# Fitting a nanobody to a DUF1330 domain-containing protein

Oily side chains gain from being buried, while charged ones pay a price for leaving water. A binder for this DUF1330 domain-containing protein, from Phycisphaerales, has to accommodate both, because the site mixes hydrophobic strand residues with helices and a loop that carry charges.

The target sequence: MTQSRFELLVGLHVTDQDVYATYRKMMMPILEKYKGSFTYDFAVDQNFTSGAEHPINRLFVITFPDEQGRSQFFNDPDYKQVREKWFNPAVAGATIISSWITT

The starting nanobody: QVQLQESGGGLVQAGDSLRLSCTTSGSTSSIKAMGWFRQAPGEEREFGASISKGGSTNYADSVKGRFTISRDNAKNTVYLQMNSLKAEDTAVYYCAANFYYSNVYAEDYDYWGQGTQVTVSS

The two are predicted to dock like this:
């Protein structure tokens, strides 16, 4: 048995690692409320080839039950406060590299 | 702290062209991307096109080849050139801005204009 998941590969330019770590701590309970999770999460040392308009030093796959679940997470008022306080100051660039459905 | 003003909407016939403009003001230096979304009556707001600060563009399949997004940084203005218009292009067109790159999701845009009506009669 498998459940379909909507997944996104995201590359970030994190400029304040401590603030970003706090973002992850504060957002996790909210992400879990919408059945989201991280399936891969990496520090990136070098960008040899990249299509992003910023460096990527953090690369992850975030997953949701479906695309609507992602939208509900991003629209959550508590998440918006966490994003403004902790994500926005820590991250100078974010690129959604790709998204897909896993069955 | 960022304000967006759309203009250029109107009533046109199928096959016509129309250019929308979106002028930004306020704290514009933090904007990483601008986009155009549209909403037909009874429908959800849908992605049309986006342009990054670096000039990279993205288009919905439904408009690709017919619409062109461009920007004039000196005027703080983004344009949507709409060619070969169809009745199904009838919608309110919204300009949006975000502090992230390359995004088709409306909920990720922080600032929105009030919209401009485009009506395409057949």
């Amino acid at each position: 048995m498998t459940q379909s998941r909507f997944e996104l590969l995201v590359g970030l330019h994190v400029t304040d690692q401590d603030v970003y770590a706090t973002y992850r701590k504060m957002m996790m309970p909210i992400l879990e409320k919408y059945k989201g999770s991280f399936t891969y999460d990496f520090a990136v040392d070098q960008n040899f080839t990249s299509g992003a308009e910023h460096p990527i030093n953090r690369l992850f796959v975030i997953t949701f039950p479906d695309e609507q679940g992602r939208s509900q997470f991003f629209n959550d008022p508590d998440y918006k406060q966490v994003r403004e306080k902790w994500f926005n100051p820590a991250v100078a660039g974010a690129t959604i590299i790709s998204s897909w459905i896993t069955t | 702290q960022v304000q967006l003003q759309e203009s250029g909407g109107g009533l046109v016939q199928a096959g016509d062209s129309l250019r929308l403009s979106c002028t930004t003001s306020g704290s514009t230096s933090s904007i990483k991307a601008m986009g155009w979304f549209r909403q037909a009556p009874g429908e959800e707001r849908e992605f049309g096109a986006s342009i990054s600060k670096g000039g990279s563009t993205n288009y919905a399949d439904s408009v690709k080849g017919r619409f062109t997004i461009s920007r004039d940084n000196a005027k703080n203005t983004v344009y949507l050139q709409m060619n070969s218009l169809k009745a199904e292009d009838t919608a309110v067109y919204y300009c949006a801005a975000n502090f992230y790159y390359s995004n088709v999701y409306a909920e990720d845009y922080d600032y929105w204009g009030q919209g401009t009506q485009v009506t395409v009669s057949s």

Residues are numbered sequentially along each chain, without an antibody numbering scheme. All structures and effects on binding here are computed estimates that no experiment has tested.

At the start, the nanobody's CDR2 loop meets the target's Glu53, while CDR3 spans the strands and helices. Each mutant is compared with the template, the best design so far, and every change is in the binder.

## 1. What do Ser56 to Lys, Phe99 to Arg and Asp108 to Leu do together?

Ser56 hydrogen-bonds to the target's Glu53, Phe99 has no lasting contact, and Asp108 pairs with the target's Arg70 beside Phe74. Predicted affinity increases greatly, and this mutant becomes the template.

Lys56 lies along Glu53 and hydrogen-bonds to the target's Gly51 backbone. Arg99 meets the target's Asn88 and forms a salt bridge with Glu84. Leu108 gives up the Arg70 pairing but offers Phe74 an oily partner. Any of these could contribute.

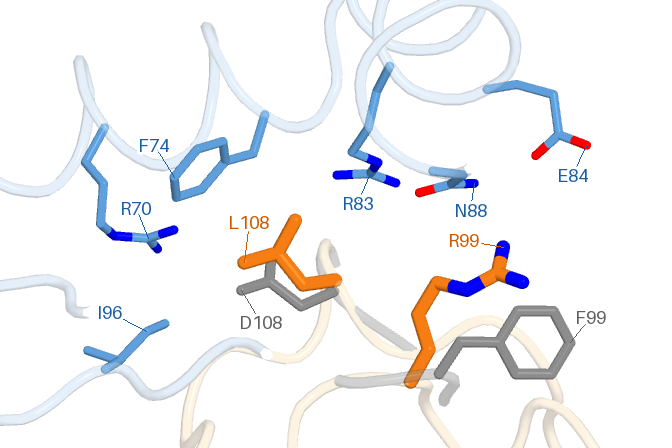
Asp108 to Leu and Phe99 to Arg near the target's Arg70, Phe74, Glu84 and Asn88, with old side chains gray, new ones orange and target residues blue. Each close-up shows one of several predicted models, with close polar atoms joined by dashes; a bond that most other predictions lack is treated as absent in the text.

## 2. What happens with Tyr101 to Leu?

Tyr101 rests against the target's Glu53, His54 and Gly93, and bonds backbone to backbone with Ala94. The mutant is less likely to bind, by the model. Leucine keeps everything except the Gly93 contact, suggesting that a flat ring covers this spot better.

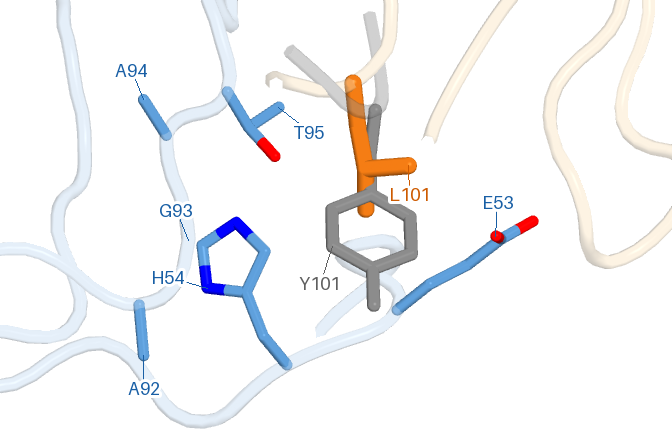
Tyr101 to Leu near the target's Glu53, His54, Gly93 and Ala94.

## 3. How does Glu107 to Leu fare?

Glu107 forms a salt bridge with the target's Arg70, hydrogen-bonds to Ser71 and touches Phe74 and Asn75. Predicted affinity decreases sharply, and the mutant cannot be placed reliably. Leucine can make neither polar bond, which probably removes an anchor.

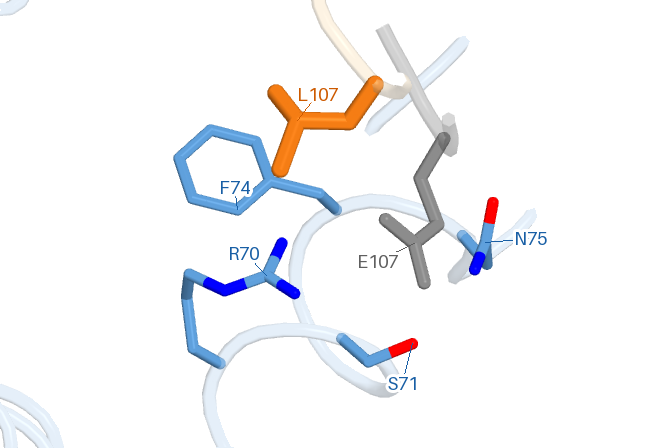
Glu107 to Leu beside the target's Arg70, Ser71, Phe74 and Asn75.

## 4. What about Tyr101 to Lys?

This replaces the ring lying against the target's Glu53, His54 and Gly93. By the model, binding becomes much less likely, with no dependable arrangement of the complex. Lysine could in principle pair with Glu53, but its flexible chain seems a poor substitute for a broad ring.

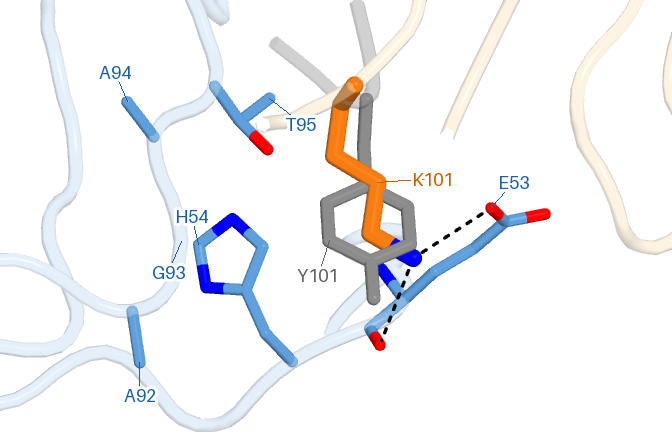
Tyr101 to Lys near the target's Glu53, His54 and Gly93.

## 5. What does Leu108 to Ile do?

Leu108 leans on the target's Phe74. Its isomer brings a large decrease in predicted affinity. Isoleucine touches the target's Arg83 instead, while the binder's Lys32 gains a hydrogen bond to the target's Ala92 backbone. Branching closer to the backbone may keep the side chain from reaching Phe74.

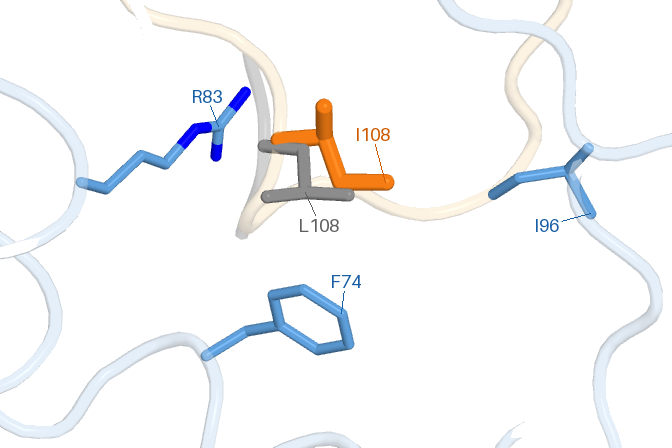
Leu108 to Ile near the target's Phe74 and Arg83.

## 6. How do Ser52 to Arg, Gly55 to Asp and Ser102 to Asp combine?

Ser52 hydrogen-bonds to the target's Glu53, which Gly55 only grazes, and Ser102 hydrogen-bonds to the target's Ile96 backbone. Predicted affinity decreases.

Arg52 and Lys56 both form salt bridges with Glu53, but Lys56 loses its bond to the target's Gly51. Asp55 finds no stable partner, and Asp102 loses the Ile96 bonds. These losses may outweigh the new charge pairs, though no single change can be blamed.

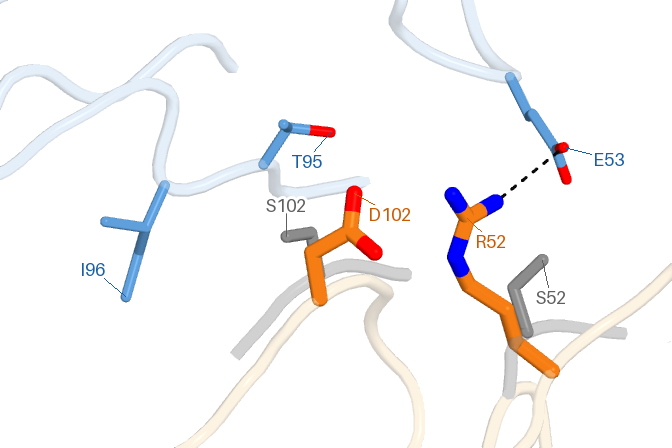
Ser102 to Asp and Ser52 to Arg with the target's Glu53, Thr95 and Ile96.

## 7. Where does Tyr105 to Leu lead?

Tyr105 sits among the target's Phe6, Leu8, Arg70 and Ile96 and hydrogen-bonds to the target's Ser99. The model makes this mutant less likely to bind. Leucine loses Phe6 and Ser99 while keeping the rest, so it probably suits the oily surroundings but lacks tyrosine's reach and hydroxyl.

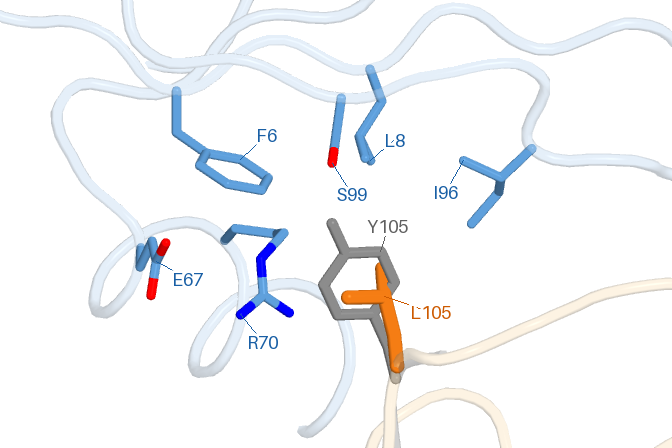
Tyr105 to Leu among the target's Phe6, Leu8, Arg70, Ile96 and Ser99.

## 8. What is the effect of Gly54 to Leu?

Gly54 hydrogen-bonds through its backbone to the target's Glu53. Predicted affinity decreases with leucine, which touches Glu53 without making that bond. An oily group is a poor partner for a carboxylate, and the loop may also need glycine's flexibility.

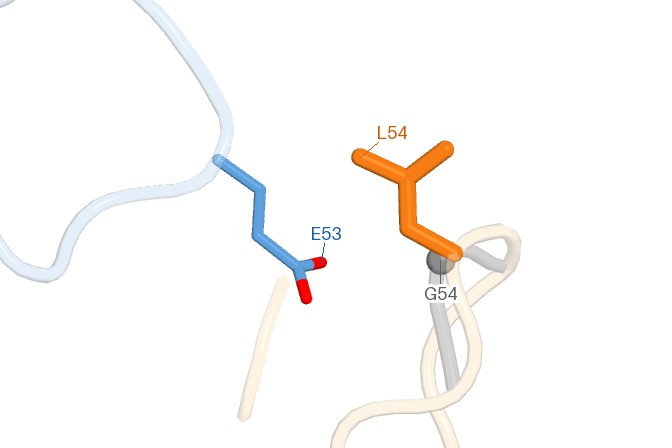
Gly54 to Leu next to the target's Glu53.

## 9. What comes of Ser52 to His?

The small Ser52 side chain hydrogen-bonds to the target's Glu53. This mutant is far less likely to bind, by the model, and its position is uncertain. Histidine can donate a hydrogen bond too, but its rigid ring may not fit the geometry that serine satisfies.

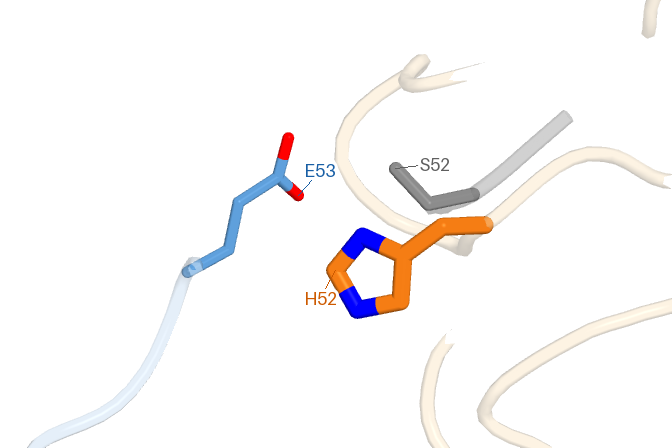
Ser52 to His next to the target's Glu53.

## 10. How does Tyr100 to His turn out?

In the template, Tyr100 touches the target's Phe87, Ala94 and Ile96. Predicted affinity increases, and His100 is carried forward.

Histidine keeps Phe87 and Ala94, trades Ile96 for the target's Val91 and hydrogen-bonds to Asn88. That bond may help, even though the binder's Asp110 now sits near the like charge of the target's Glu84.

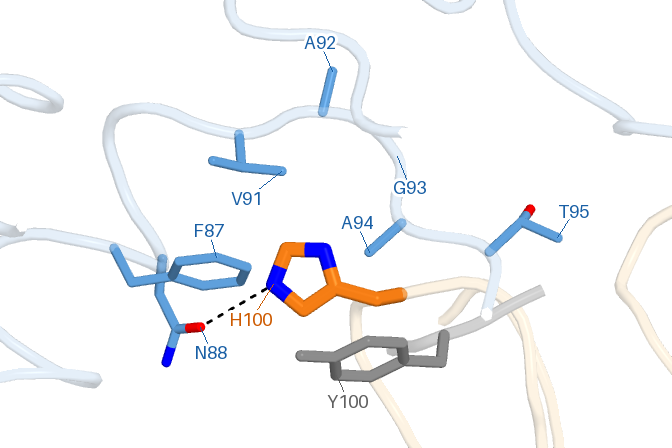
Tyr100 to His near the target's Phe87, Asn88, Val91 and Ala94.

## 11. What follows from Ser52 to Tyr, Tyr105 to Phe and Leu108 to Arg?

Ser52 bonds to the target's Glu53, Tyr105 now touches Leu8, Arg70 and Ile96, and Leu108 meets Phe74. Binding is much less likely, by the model, which finds no convincing complex. Bulk at 52 or a positive charge near the target's arginines could be responsible, and the effect of Phe105 cannot be separated out.

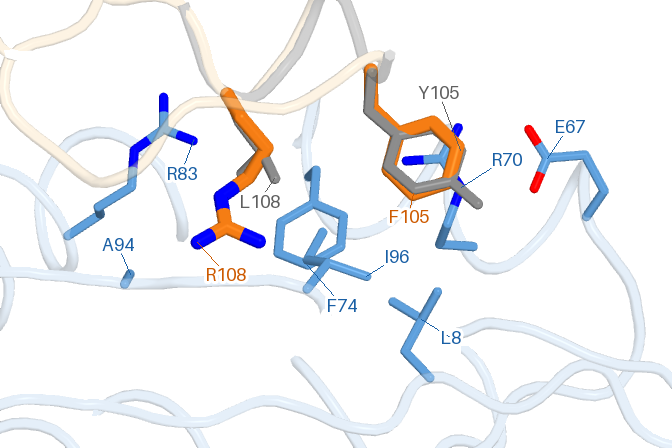
Tyr105 to Phe and Leu108 to Arg, laid onto the template's pose, near the target's Leu8, Arg70, Phe74 and Arg83.

## 12. What does Tyr105 to Asp bring?

The Tyr105 ring lies against the target's Leu8, Arg70 and Ile96. Predicted affinity decreases steeply, and no reliable placement emerges. Despite the nearby arginine, a short, charged side chain probably fits these hydrophobic neighbors badly.

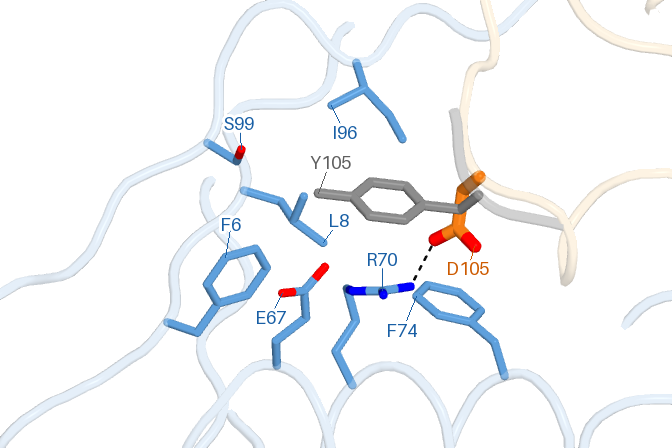
Tyr105 to Asp among the target's Leu8, Arg70 and Ile96.

## 13. What happens with Glu107 to Pro?

Besides holding the target's Arg70 and Ser71, Glu107 here hydrogen-bonds through its backbone to the target's Arg83. The model rates binding far less likely and leaves the pose unresolved. Like leucine, proline removes the carboxylate, and it may distort the loop as well.

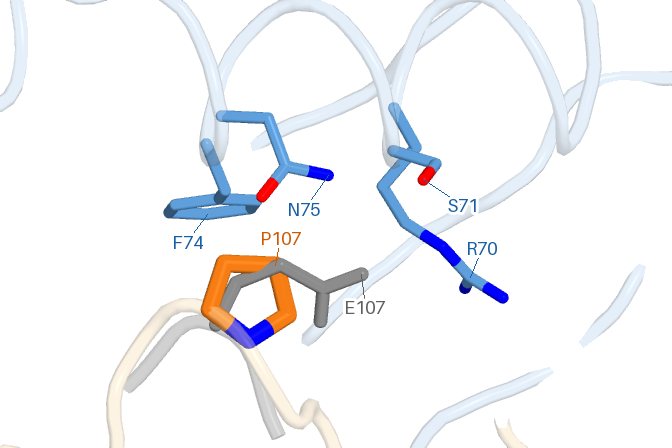
Glu107 to Pro beside the target's Arg70, Ser71, Phe74 and Asn75.

## 14. How do Gly55 to Lys, Glu107 to Tyr and Leu108 to Glu fare?

Gly55 brushes the target's Glu53, Glu107 holds Arg70 and Ser71, and Leu108 covers Phe74. There is a large decrease in predicted affinity, with no trustworthy structure to inspect. An acid at 108 apparently cannot make up for losing the one at 107, although the changes are confounded.

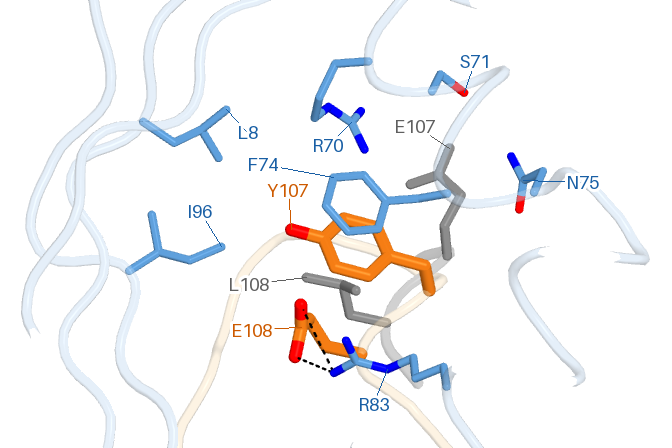
Glu107 to Tyr and Leu108 to Glu near the target's Arg70, Ser71, Phe74 and Arg83.

## 15. What about Lys56 to Ser?

Lys56 lies along the target's Glu53, and this change restores the starting residue. The mutant is less likely to bind, by the model. Serine hardly reaches Glu53, so lysine's length, and perhaps its charge, appears useful in its own right.

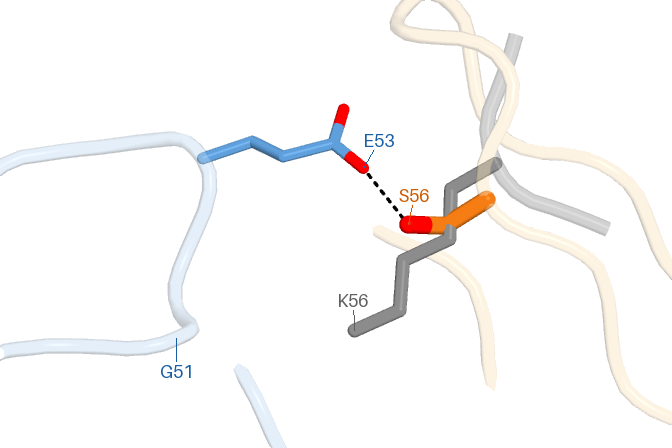
Lys56 to Ser near the target's Gly51 and Glu53.

## 16. What does Tyr101 to Arg do?

Tyr101 still covers the target's Glu53, His54 and Gly93. With arginine, predicted affinity decreases greatly and the binding geometry becomes uncertain. As with lysine, a positive charge near Glu53 does not seem to replace the ring.

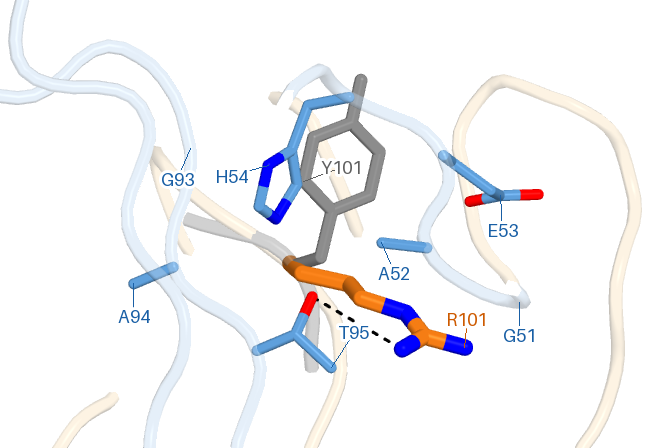
Tyr101 to Arg near the target's Glu53, His54 and Gly93.

## 17. Where does His100 to Trp lead?

His100 touches the target's Phe87, Val91 and Ala94 and hydrogen-bonds to Asn88. The mutant is much more likely to bind, by the model, and becomes the template.

Tryptophan gives up Val91 and Asn88 but spreads across the target's Val10, Phe87, Ala94, Thr95 and Ile96, probably burying more hydrophobic surface. Size alone is not the rule, since histidine also outdid tyrosine.

Elsewhere, the binder's Ser102 gains a backbone bond to Ile96, and Leu108 reaches the target's Arg83. The target's Glu84 loses both its salt bridge with Arg99 and its unfavorable proximity to Asp110.

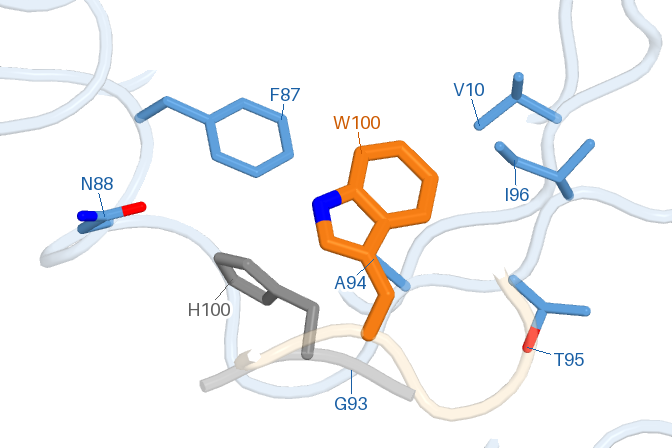
His100 to Trp among the target's Val10, Phe87, Ala94, Thr95 and Ile96.

## 18. What is the effect of Ser102 to Thr?

Ser102 touches the target's Thr95 and bonds to the Ile96 backbone through both its own backbone and its hydroxyl. Predicted affinity decreases. Threonine keeps the other contacts but loses the hydroxyl's bond, perhaps because its extra methyl turns that group away.

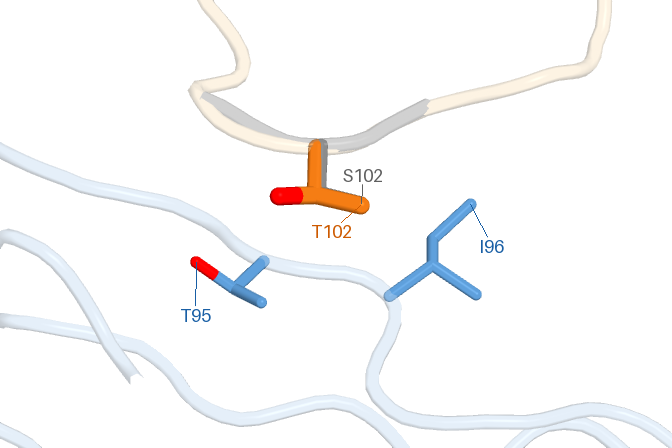
Ser102 to Thr beside the target's Thr95 and Ile96.

## 19. How do Arg99 to Trp, Tyr101 to Trp and Glu107 to Val combine?

Arg99 hydrogen-bonds to the target's Asn88, Tyr101 covers Glu53, His54 and Gly93, and Glu107 holds Arg70 and Ser71. By the model, binding is far less likely, and the complex is poorly defined. Losing Glu107 might be enough to explain this, so neither tryptophan can be judged separately.

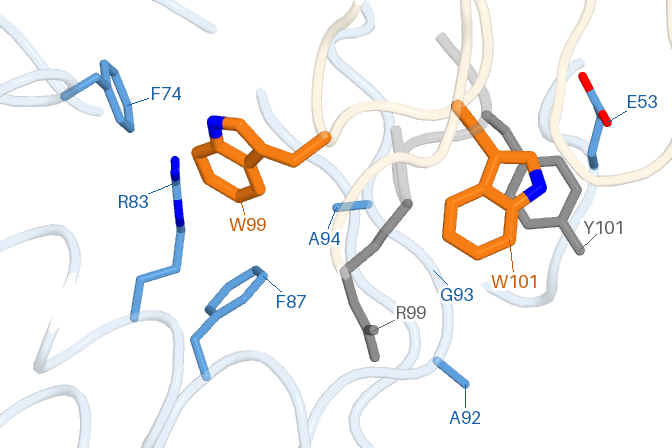
Tyr101 to Trp and Arg99 to Trp near the target's Glu53, Arg83, Phe87 and Gly93.

## What this target wants

The best design is mutant 17, which carries Ser56 to Lys, Phe99 to Arg, Tyr100 to Trp and Asp108 to Leu. Its modeled interface is confident, and its predicted affinity is far above that of the start.

Its sequence: QVQLQESGGGLVQAGDSLRLSCTTSGSTSSIKAMGWFRQAPGEEREFGASISKGGKTNYADSVKGRFTISRDNAKNTVYLQMNSLKAEDTAVYYCAANRWYSNVYAELYDYWGQGTQVTVSS

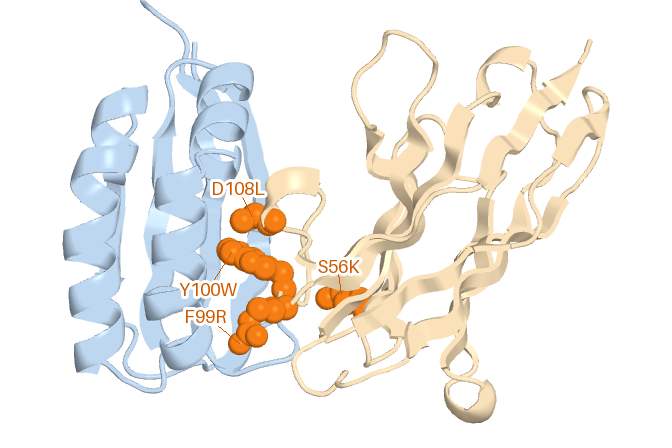
The whole final complex, with the target pale blue, the binder pale orange and side chains that differ from the start as orange spheres.

The predictions favor a CDR3 that covers the hydrophobic strands: Trp100 across the target's Val10, Phe87 and Ile96, Tyr101 over His54 and Gly93, and Tyr105 against Leu8 and Ile96. Leu108 suits the target's Phe74 far better than its isomer does.

They also favor well-placed polar groups. The binder's Glu107 supplies the acid for the target's Arg70 and Ser71, and Ser102 offers a small hydroxyl to the Ile96 backbone. Arg99 bonds to the target's Asn88, though its contribution is never isolated. In CDR2, a small Ser52, a flexible Gly54 and a long Lys56 suit the target's Glu53.

The model argues against removing the acid at binder position 107, swapping the rings at 101 or 105 for charges, branching near the backbone at 102 or 108, and adding bulk at 52 or 54. An opposite charge nearby is not reason enough to give up a side chain that already fits.